# Nanobody mutations at a glutaredoxin interface

The target is glutaredoxin from Porcincola intestinalis: MKQVKAFILSGCPYCKKARLAYNELCENNASYREVPVDWILEDQQPDIADQYDYYYTPTMYVDEQKVYESHPGQTYEEIRDEVEKVLKAALA

The starting nanobody, numbered sequentially: EVQLVESGGGLVQAGGSLRLSCAASGSTSDARYIGWYRQAPGKQRVVVASITNYGKIKYSNSVKGRFTISRDNAKNTVYLQMNSLKPEDTAVYYCWLLDFKSVDYWGQGTQVTVSS

Folding the sequences together gives this model.
């Protein structure tokens, strides 16, 4: 099982939606709850975030490979689909 | 609340140089990144160069050694010096700002055309 790192910012509305989507996915599928997810606040841990090549938050890596990087204008459902792709990639 | 205006684009011969400017107005205190994207005909908009709020600079591999990004905080302006231009650099160049809430702001774009 692979590890997920999710880079976020405290004031980011897309990050809030990604967290809600993660919770929804885990409620509906117990396998997703077993994926280790490290939620890293860039604004609190900039030294860690600087080691990774991204601009937009949330950005999610599976075992150091970027799987999802957000863009402005995504709907909740689009974000949920991307978070699910990340969780599936970690389980593969 | 932030407006970005590019200037300095135009037509230039291969091997030539251009300097792009981006004047920012409004509040830039929440700027996490400022920099340049470009969009070639039929292609996706891609990053060219960026500067963080603490001065770290990144370049795409295709422009390293030829392009230089700089900023003048007193004038609230970001520059892109483009040397040794190639026909593949032909694109609309956009000034871009990304804040600490992951909100982006874009300029109108300025056309750069490099003829062989």
């Amino acid at each position: 099982m692979k590890q997920v790192k999710a880079f976020i910012l405290s004031g980011c509305p897309y990050c809030k939606k990604a967290r809600l989507a993660y919770n929804e996915l885990c409620e509906n599928n117990a396998s997703y709850r077993e994926v280790p997810v490290d939620w890293i606040l860039e604004d609190q841990q900039p030294d860690i975030a600087d080691q990774y090549d991204y601009y937009y938050t949330p950005t999610m890596y599976v075992d150091e490979q970027k799987v999802y990087e957000s863009h402005p204008g995504q709907t909740y459902e689009e974000i949920r689909d991307e978070v699910e792709k990340v969780l599936k990639a970690a389980l593969a | 609340e932030v407006q970005l205006v590019e200037s300095g684009g135009g037509l230039v011969q291969a091997g030539g140089s251009l300097r792009l400017s981006c004047a920012a107005s409004g509040s830039t205190s929440d700027a996490r990144y400022i920099g340049w994207y470009r969009q070639a005909p039929g292609k996706q908009r891609v990053v060219v160069a960026s500067i963080t709020n603490y001065g770290k600079i990144k370049y795409s591999n295709s422009v390293k050694g030829r392009f230089t990004i700089s900023r003048d905080n007193a004038k609230n302006t970001v520059y892109l010096q483009m040397n040794s231009l190639k026909p593949e650099d032909t694109a609309v160049y956009y000034c871009w700002l990304l804040d600490f809430k992951s909100v982006d702001y874009w300029g109108q774009g300025t056309q750069v055309t490099v003829s062989s």

All structures and effects on binding described here were computed rather than measured.

## The binder surface around target Tyr55

Trial 1 made p.Trp96Tyr in CDR3, where tryptophan lay against target Tyr55 and hydrogen-bonded to target Tyr56. In silico, the mutation sharply lowered affinity. No reliable binding pose emerged, suggesting that the smaller phenol ring could not replace the broad indole beside these tyrosines.

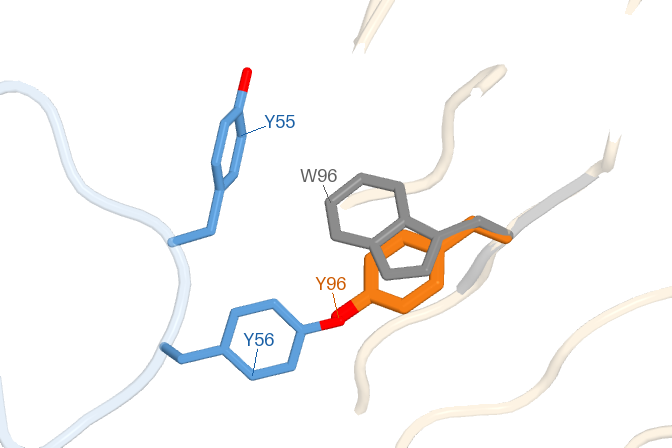
Binder p.Trp96Tyr, overlaid on the earlier pose near target Tyr55 and Tyr56, with the old side chain gray, the new one orange and target residues blue. Throughout, dashed lines are the polar contacts of just the one model drawn; the text follows the consensus of the predictions, so the two can differ.

Trial 2 combined p.Tyr33Phe in CDR1 with p.Asn53Ile and p.Lys58Arg in CDR2. Binder Tyr33 and Lys58 had rested on target Tyr55, while Asn53 had no lasting partner. The variant was predicted to associate about as readily as the working design, still the starting sequence. Phe33 and Arg58 stayed on Tyr55, and Arg58 added a salt bridge to target Asp53 and hydrogen bonds to the target backbone. Losses elsewhere, including binder Tyr54's bond to target Asp50, may have offset these gains.

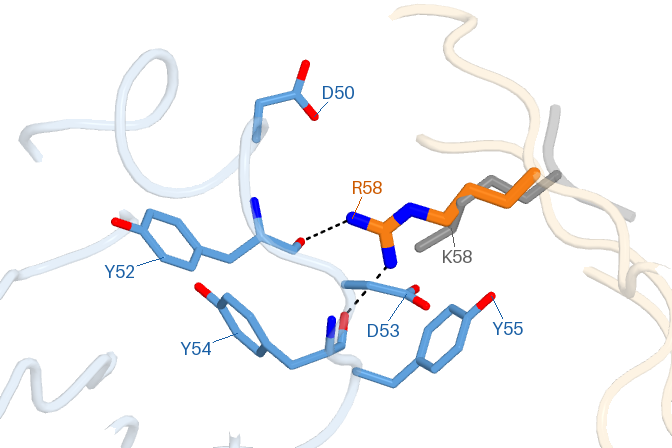
Binder p.Lys58Arg near target Tyr52, Asp53, Tyr54 and Tyr55.

Trial 3 made p.Tyr33Leu, p.Trp96Val and p.Leu98Trp. All three original residues touched target Tyr55, and the CDR3 pair also reached target Tyr56. What the set produced was much weaker predicted binding. The complex could not be placed with confidence. Losing Trp96 may have sufficed, given trial 1, but the effects were not separated.

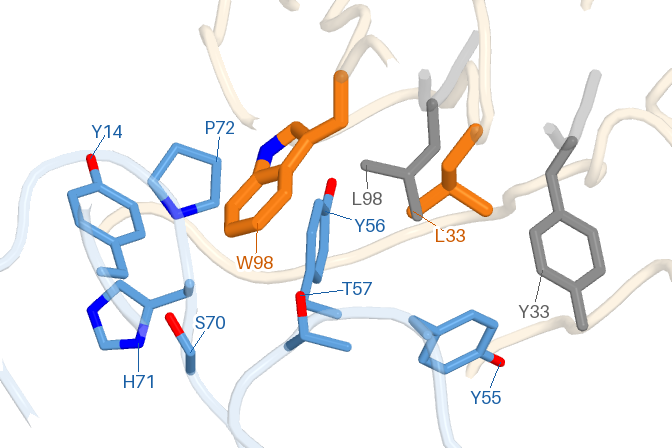
Binder p.Leu98Trp and p.Tyr33Leu near target Tyr55, Tyr56, Thr57 and Pro72.

## CDR1 and the flanks of the site

Trial 4 introduced p.Tyr33His, p.Tyr54Arg and p.Lys101Arg. The original residues had, respectively, leaned on target Tyr55, hydrogen-bonded to target Asp50 and met target Gly11. In silico, affinity rose, and this became the working design. His33 kept the Tyr55 contact, Arg54 lay against target Pro46, and Arg101 grazed target Gly11 through Tyr14. Binder Lys56 gained a bond to the Asp50 backbone, while binder Ser50 lost its hold on Tyr55. Positive charge at position 54 plausibly suited the acidic surroundings, though no mutation could be credited individually.

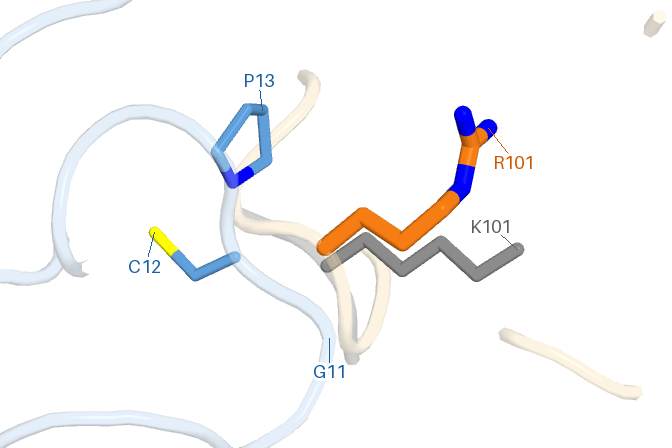
Binder p.Lys101Arg beside target Gly11, Cys12 and Pro13.

Trial 5 made p.Arg32Met in CDR1. The arginine had touched target Leu9, formed a salt bridge with target Glu42 and hydrogen-bonded to the backbone of target Tyr55. The modelled variant associated far less readily than the working design. The pose shifted: Met32 settled against target Leu9, Gly11 and Cys12, and binder His33 and Trp96 left Tyr55. Methionine offers length without charge or hydrogen-bond donors, so arginine's polar contacts probably fixed the binder's orientation.

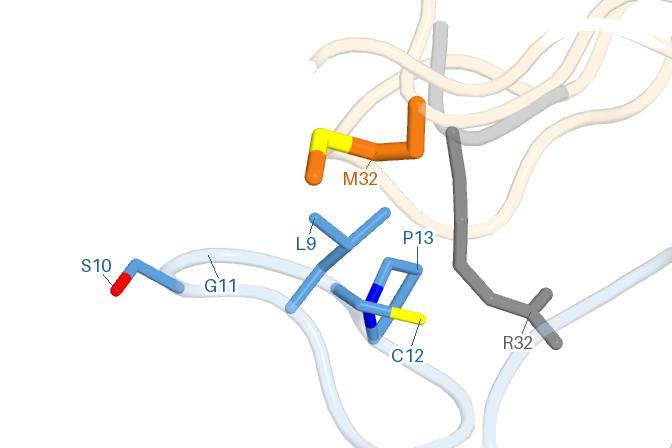
Binder p.Arg32Met near target Leu9, Gly11 and Cys12, with the earlier binder overlaid on the new pose.

Trial 6 reverted a CDR3 residue with p.Arg101Lys, where arginine had only skimmed target Gly11 through Tyr14. The result was essentially unaltered predicted binding. Lysine brushed most of the same stretch, so either long cation appeared adequate at this edge.

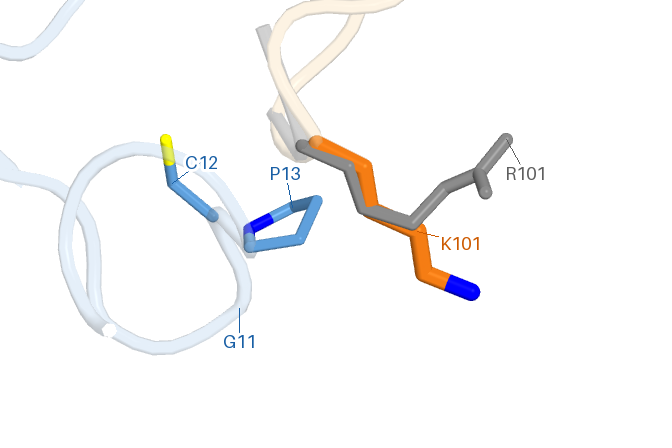
Binder p.Arg101Lys beside target Gly11, Cys12 and Pro13.

Trial 7 combined p.Asn53Val, p.Arg54Tyr and p.Arg101Lys. Binder Asn53 had no stable contact, Arg54 rested on target Pro46, and Arg101 grazed the target's Gly11 region. In silico, the combination lowered affinity. Tyr54 still met Pro46, Lys101 touched Gly11, and Val53 found no partner. Since Lys101 alone had been neutral, lost positive charge near the target's acidic residues was a plausible cause, although Val53 could not be excluded.

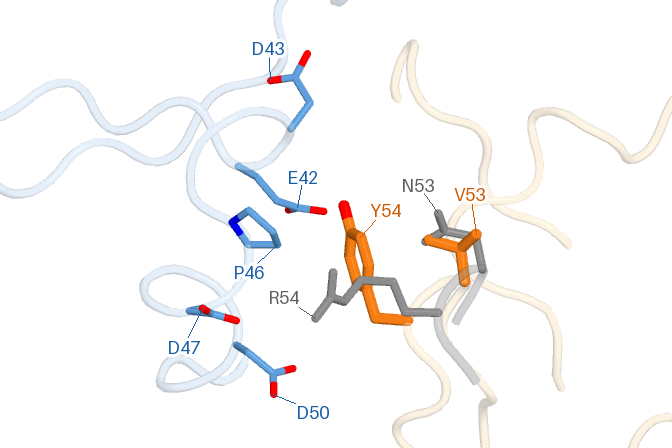
Binder p.Arg54Tyr and p.Asn53Val near target Glu42, Asp43, Pro46, Asp47 and Asp50.

## The contacts at target Tyr55 and Tyr56

Trial 8 made p.Asp104Phe in CDR3, where aspartate hydrogen-bonded to target Tyr56 and lay against both it and target Pro72. The variant was predicted to associate much less readily than the working design. It yielded no dependable pose. A bulky ring unable to accept the tyrosine's hydrogen bond probably fitted poorly here.

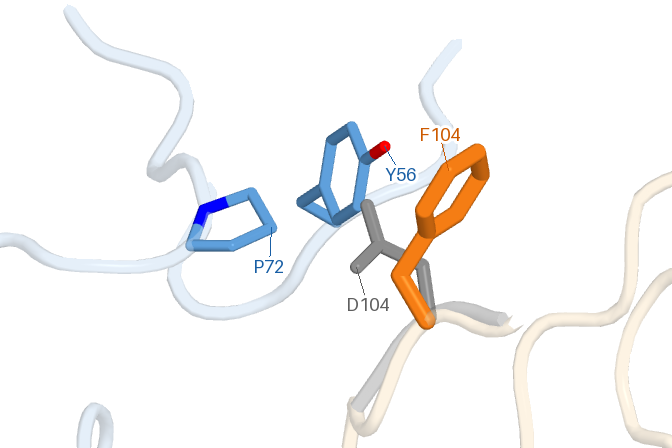
Binder p.Asp104Phe beside target Tyr56 and Pro72.

Trial 9 made p.Phe100Leu, p.Arg101Asn and p.Asp104Asn. The first two residues had lightly touched the target around Gly11 and Cys12, while Asp104 engaged target Tyr56 and Pro72. What followed was far weaker computed binding. Leu100 and Asn101 made only glancing contacts. Asn104 still bonded to Tyr56 but left Pro72, and binder Trp96 lost its bond to Tyr56. A neutral amide may have been a poorer acceptor than carboxylate, though the other mutations could have contributed.

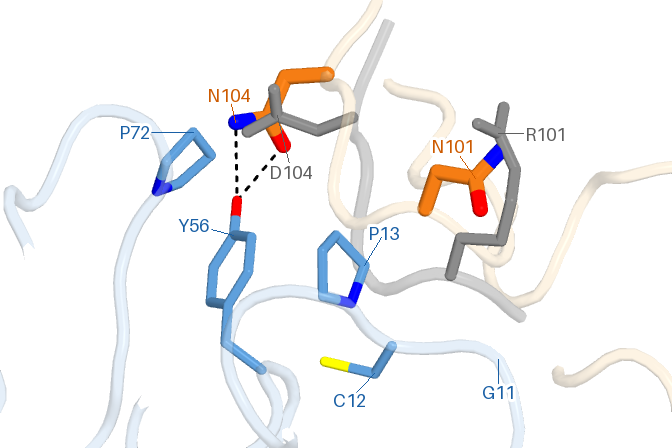
Binder p.Asp104Asn and p.Arg101Asn near target Gly11, Cys12, Pro13, Tyr56 and Pro72.

Trial 10 tested p.His33Tyr, at the CDR1 ring resting on target Tyr55. In silico, affinity hardly changed. Tyrosine kept that contact, and binder Ser50 regained its packing and hydrogen bond with Tyr55. Either ring apparently served, which further pointed to Arg54 as the likely contributor in trial 4.

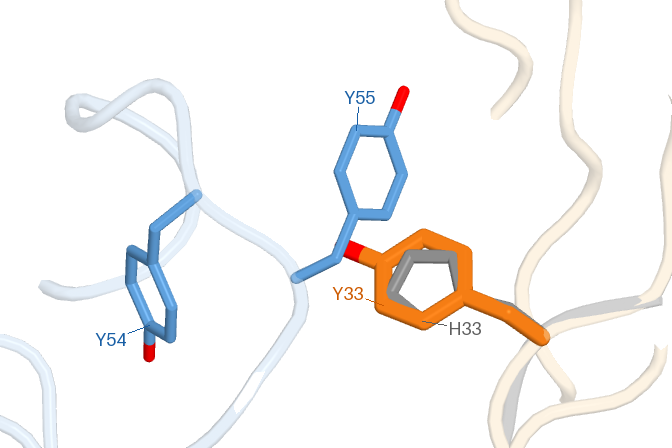
Binder p.His33Tyr beside target Tyr54 and Tyr55.

Trial 11 combined p.Lys58Arg, p.Ser102Gly and p.Asp104Asn. Binder Lys58 had lain on target Tyr55, Ser102 had touched target Tyr14 and hydrogen-bonded to target Thr57, and Asp104 had engaged target Tyr56 and Pro72. The modelled variant associated far less readily than the working design. Arg58 bridged to target Asp53 but left Tyr55, and Gly102 held no steady contact. Asn104 repeated its trial 9 pattern, with Trp96 again losing its bond. Removing both the serine hydroxyl and the carboxylate probably outweighed the added salt bridge.

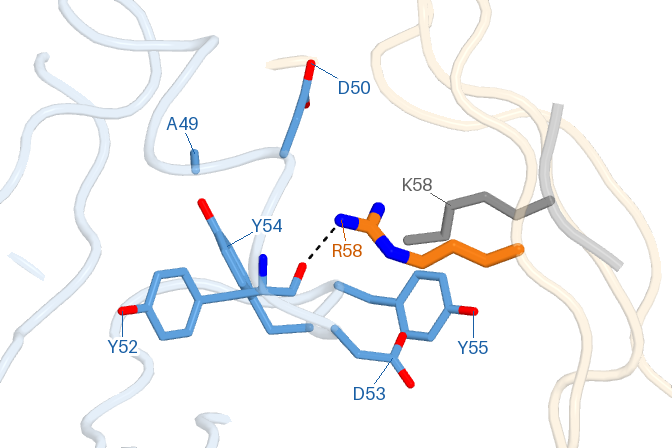
Binder p.Lys58Arg near target Tyr52, Asp53, Tyr54 and Tyr55.

Trial 12 made p.Asp104Glu, lengthening the acid that met target Tyr56 and Pro72. What it produced was tighter predicted binding, and it entered the working design. Glutamate retained those contacts, and binder framework Tyr37 gained a hydrogen bond to Tyr56, although binder Leu98 left target Tyr55. The extra methylene may have improved the geometry around Tyr56 while preserving the charge that phenylalanine and asparagine lacked.

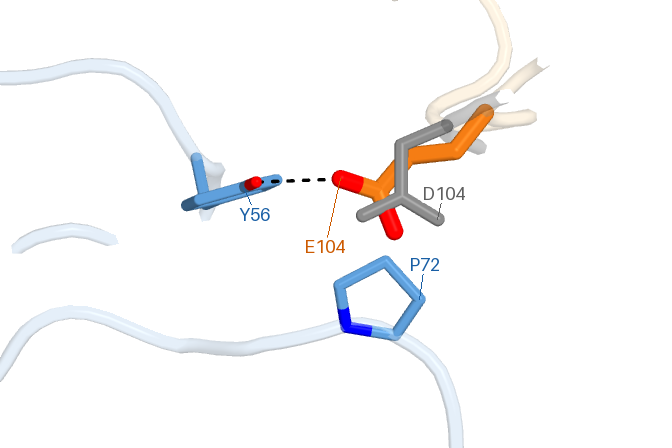
Binder p.Asp104Glu beside target Tyr56 and Pro72.

Trial 13 repeated p.His33Tyr with Glu104 present, again replacing a ring on target Tyr55. In silico, affinity stayed about level. Tyr33 added a bond to the backbone of target Tyr54, and binder Ser50 and Leu98 gained contacts with Tyr55. These additions did not explain the flat result.

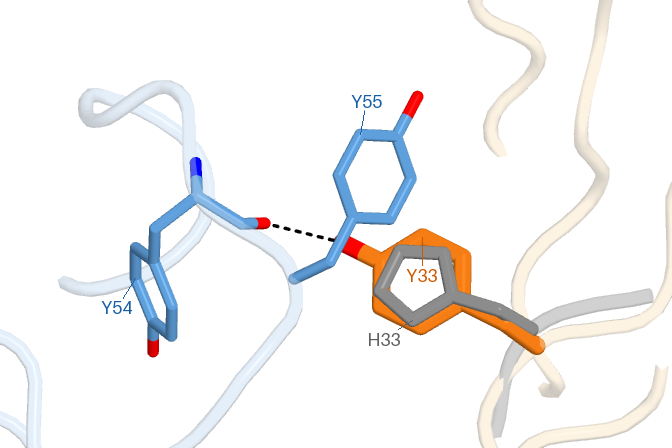
Binder p.His33Tyr near target Tyr54 and Tyr55.

## The CDR loops around the tyrosine pair

Trial 14 made p.Arg32His, p.Lys58Leu and p.Leu98Asp. Binder Arg32 and Lys58 had formed salt bridges with target Glu42 and Asp53, respectively, and Leu98 had rested on target Tyr56. The variant was predicted to associate much less readily than the working design. No credible pose was found. Giving up these salt bridges while placing a charge against an aromatic ring probably all counted against it.

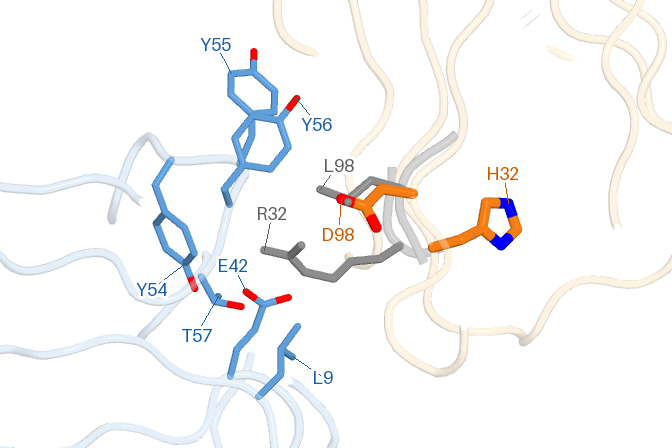
Binder p.Arg32His and p.Leu98Asp, overlaid on the earlier pose near target Leu9, Glu42, Tyr55 and Tyr56.

Trial 15 made p.Asp99Asn at a CDR3 residue with no persistent target contact. The mutation produced tighter computed binding and was carried forward. Asn99 also had no partner, and binder Glu104 lost its packing on target Tyr56 while keeping the hydrogen bond. The contacts did not explain the gain; reduced repulsion from the target's acidic residues or a better loop shape was possible.

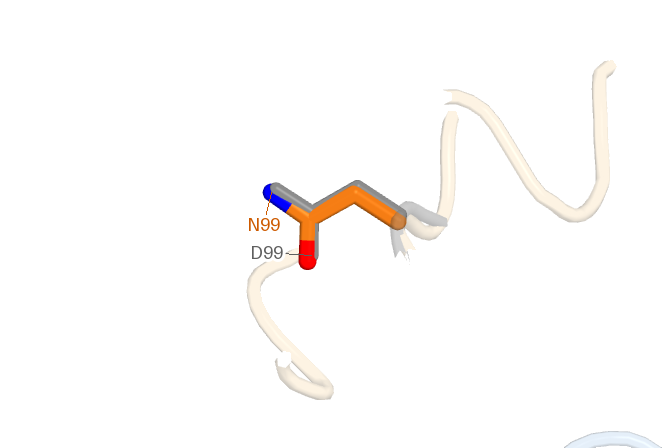
Binder p.Asp99Asn, with no target residue close enough to be drawn.

Trial 16 combined p.Trp96Val, p.Leu98Phe and p.Ser102Trp. Binder Trp96 had covered target Tyr55 and Tyr56, Leu98 had touched Tyr56, and Ser102 had bonded to target Thr57 beside target Cys12 and Tyr14. In silico, affinity fell steeply. The binder had no trustworthy placement, as with every Trp96 replacement. Larger residues at 98 and 102 may also have crowded the site.

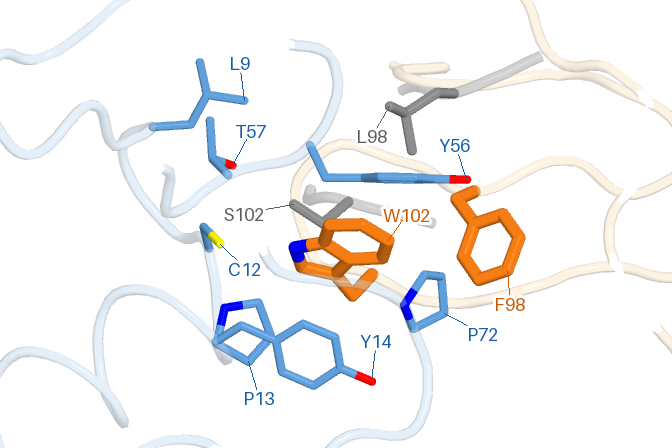
Binder p.Ser102Trp and p.Leu98Phe near target Cys12, Tyr14, Tyr56 and Thr57.

Trial 17 made p.Ser50Val in CDR2, where serine only grazed target Tyr55. This left predicted binding about the same, and the mutation was not kept. Valine sat more fully against the ring, but the position apparently contributed little.

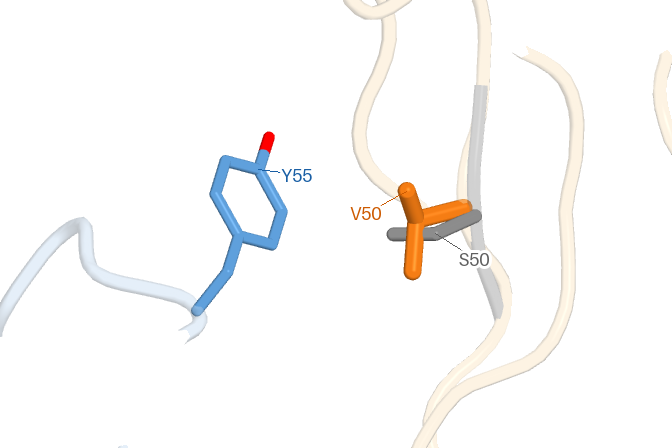
Binder p.Ser50Val beside target Tyr55.

## The resulting design

The best design came from trial 15 and carried p.Tyr33His, p.Tyr54Arg, p.Asp99Asn, p.Lys101Arg and p.Asp104Glu. Its predicted binding was far stronger than the starting nanobody's, with a confidently modelled interface.

Its sequence: EVQLVESGGGLVQAGGSLRLSCAASGSTSDARHIGWYRQAPGKQRVVVASITNRGKIKYSNSVKGRFTISRDNAKNTVYLQMNSLKPEDTAVYYCWLLNFRSVEYWGQGTQVTVSS

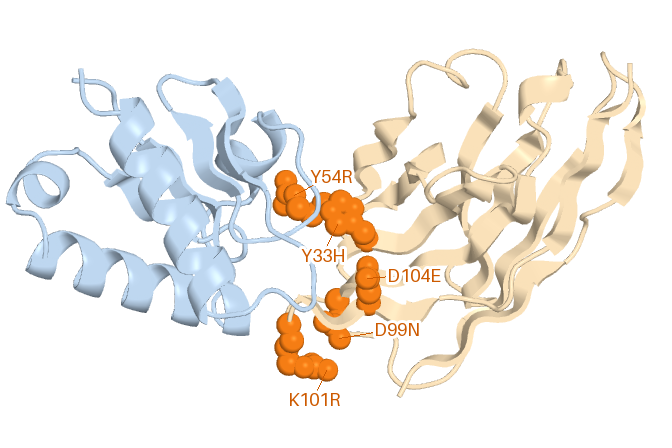
The whole final complex, with the target pale blue, the binder pale orange and side chains differing from the start as orange spheres.

## What the target favored

The predictions favored enclosing target Tyr55 and Tyr56 with binder Trp96, supported by Leu98, framework Val47 and a ring at 33, either histidine or tyrosine. Target Tyr56 was best served by a carboxylate at binder 104, preferably glutamate, with binder Tyr37 also bonding to it. Small, polar binder Ser102 suited target Thr57, although it was never changed alone.

Positive binder residues matched the acidic flank. In the best design, Arg32 paired with target Glu42, Arg54 with target Asp50, and Lys58 with target Asp53, with the evidence strongest for Arg32. Asparagine was preferred to aspartate at binder 99, while 101 accepted lysine or arginine and 50 accepted serine or valine.

The predictions argued against shrinking binder Trp96, replacing Arg32 or removing the charge at 104. Bulk or charge at 98, and glycine or tryptophan at 102, also looked unfavorable, though only in combinations.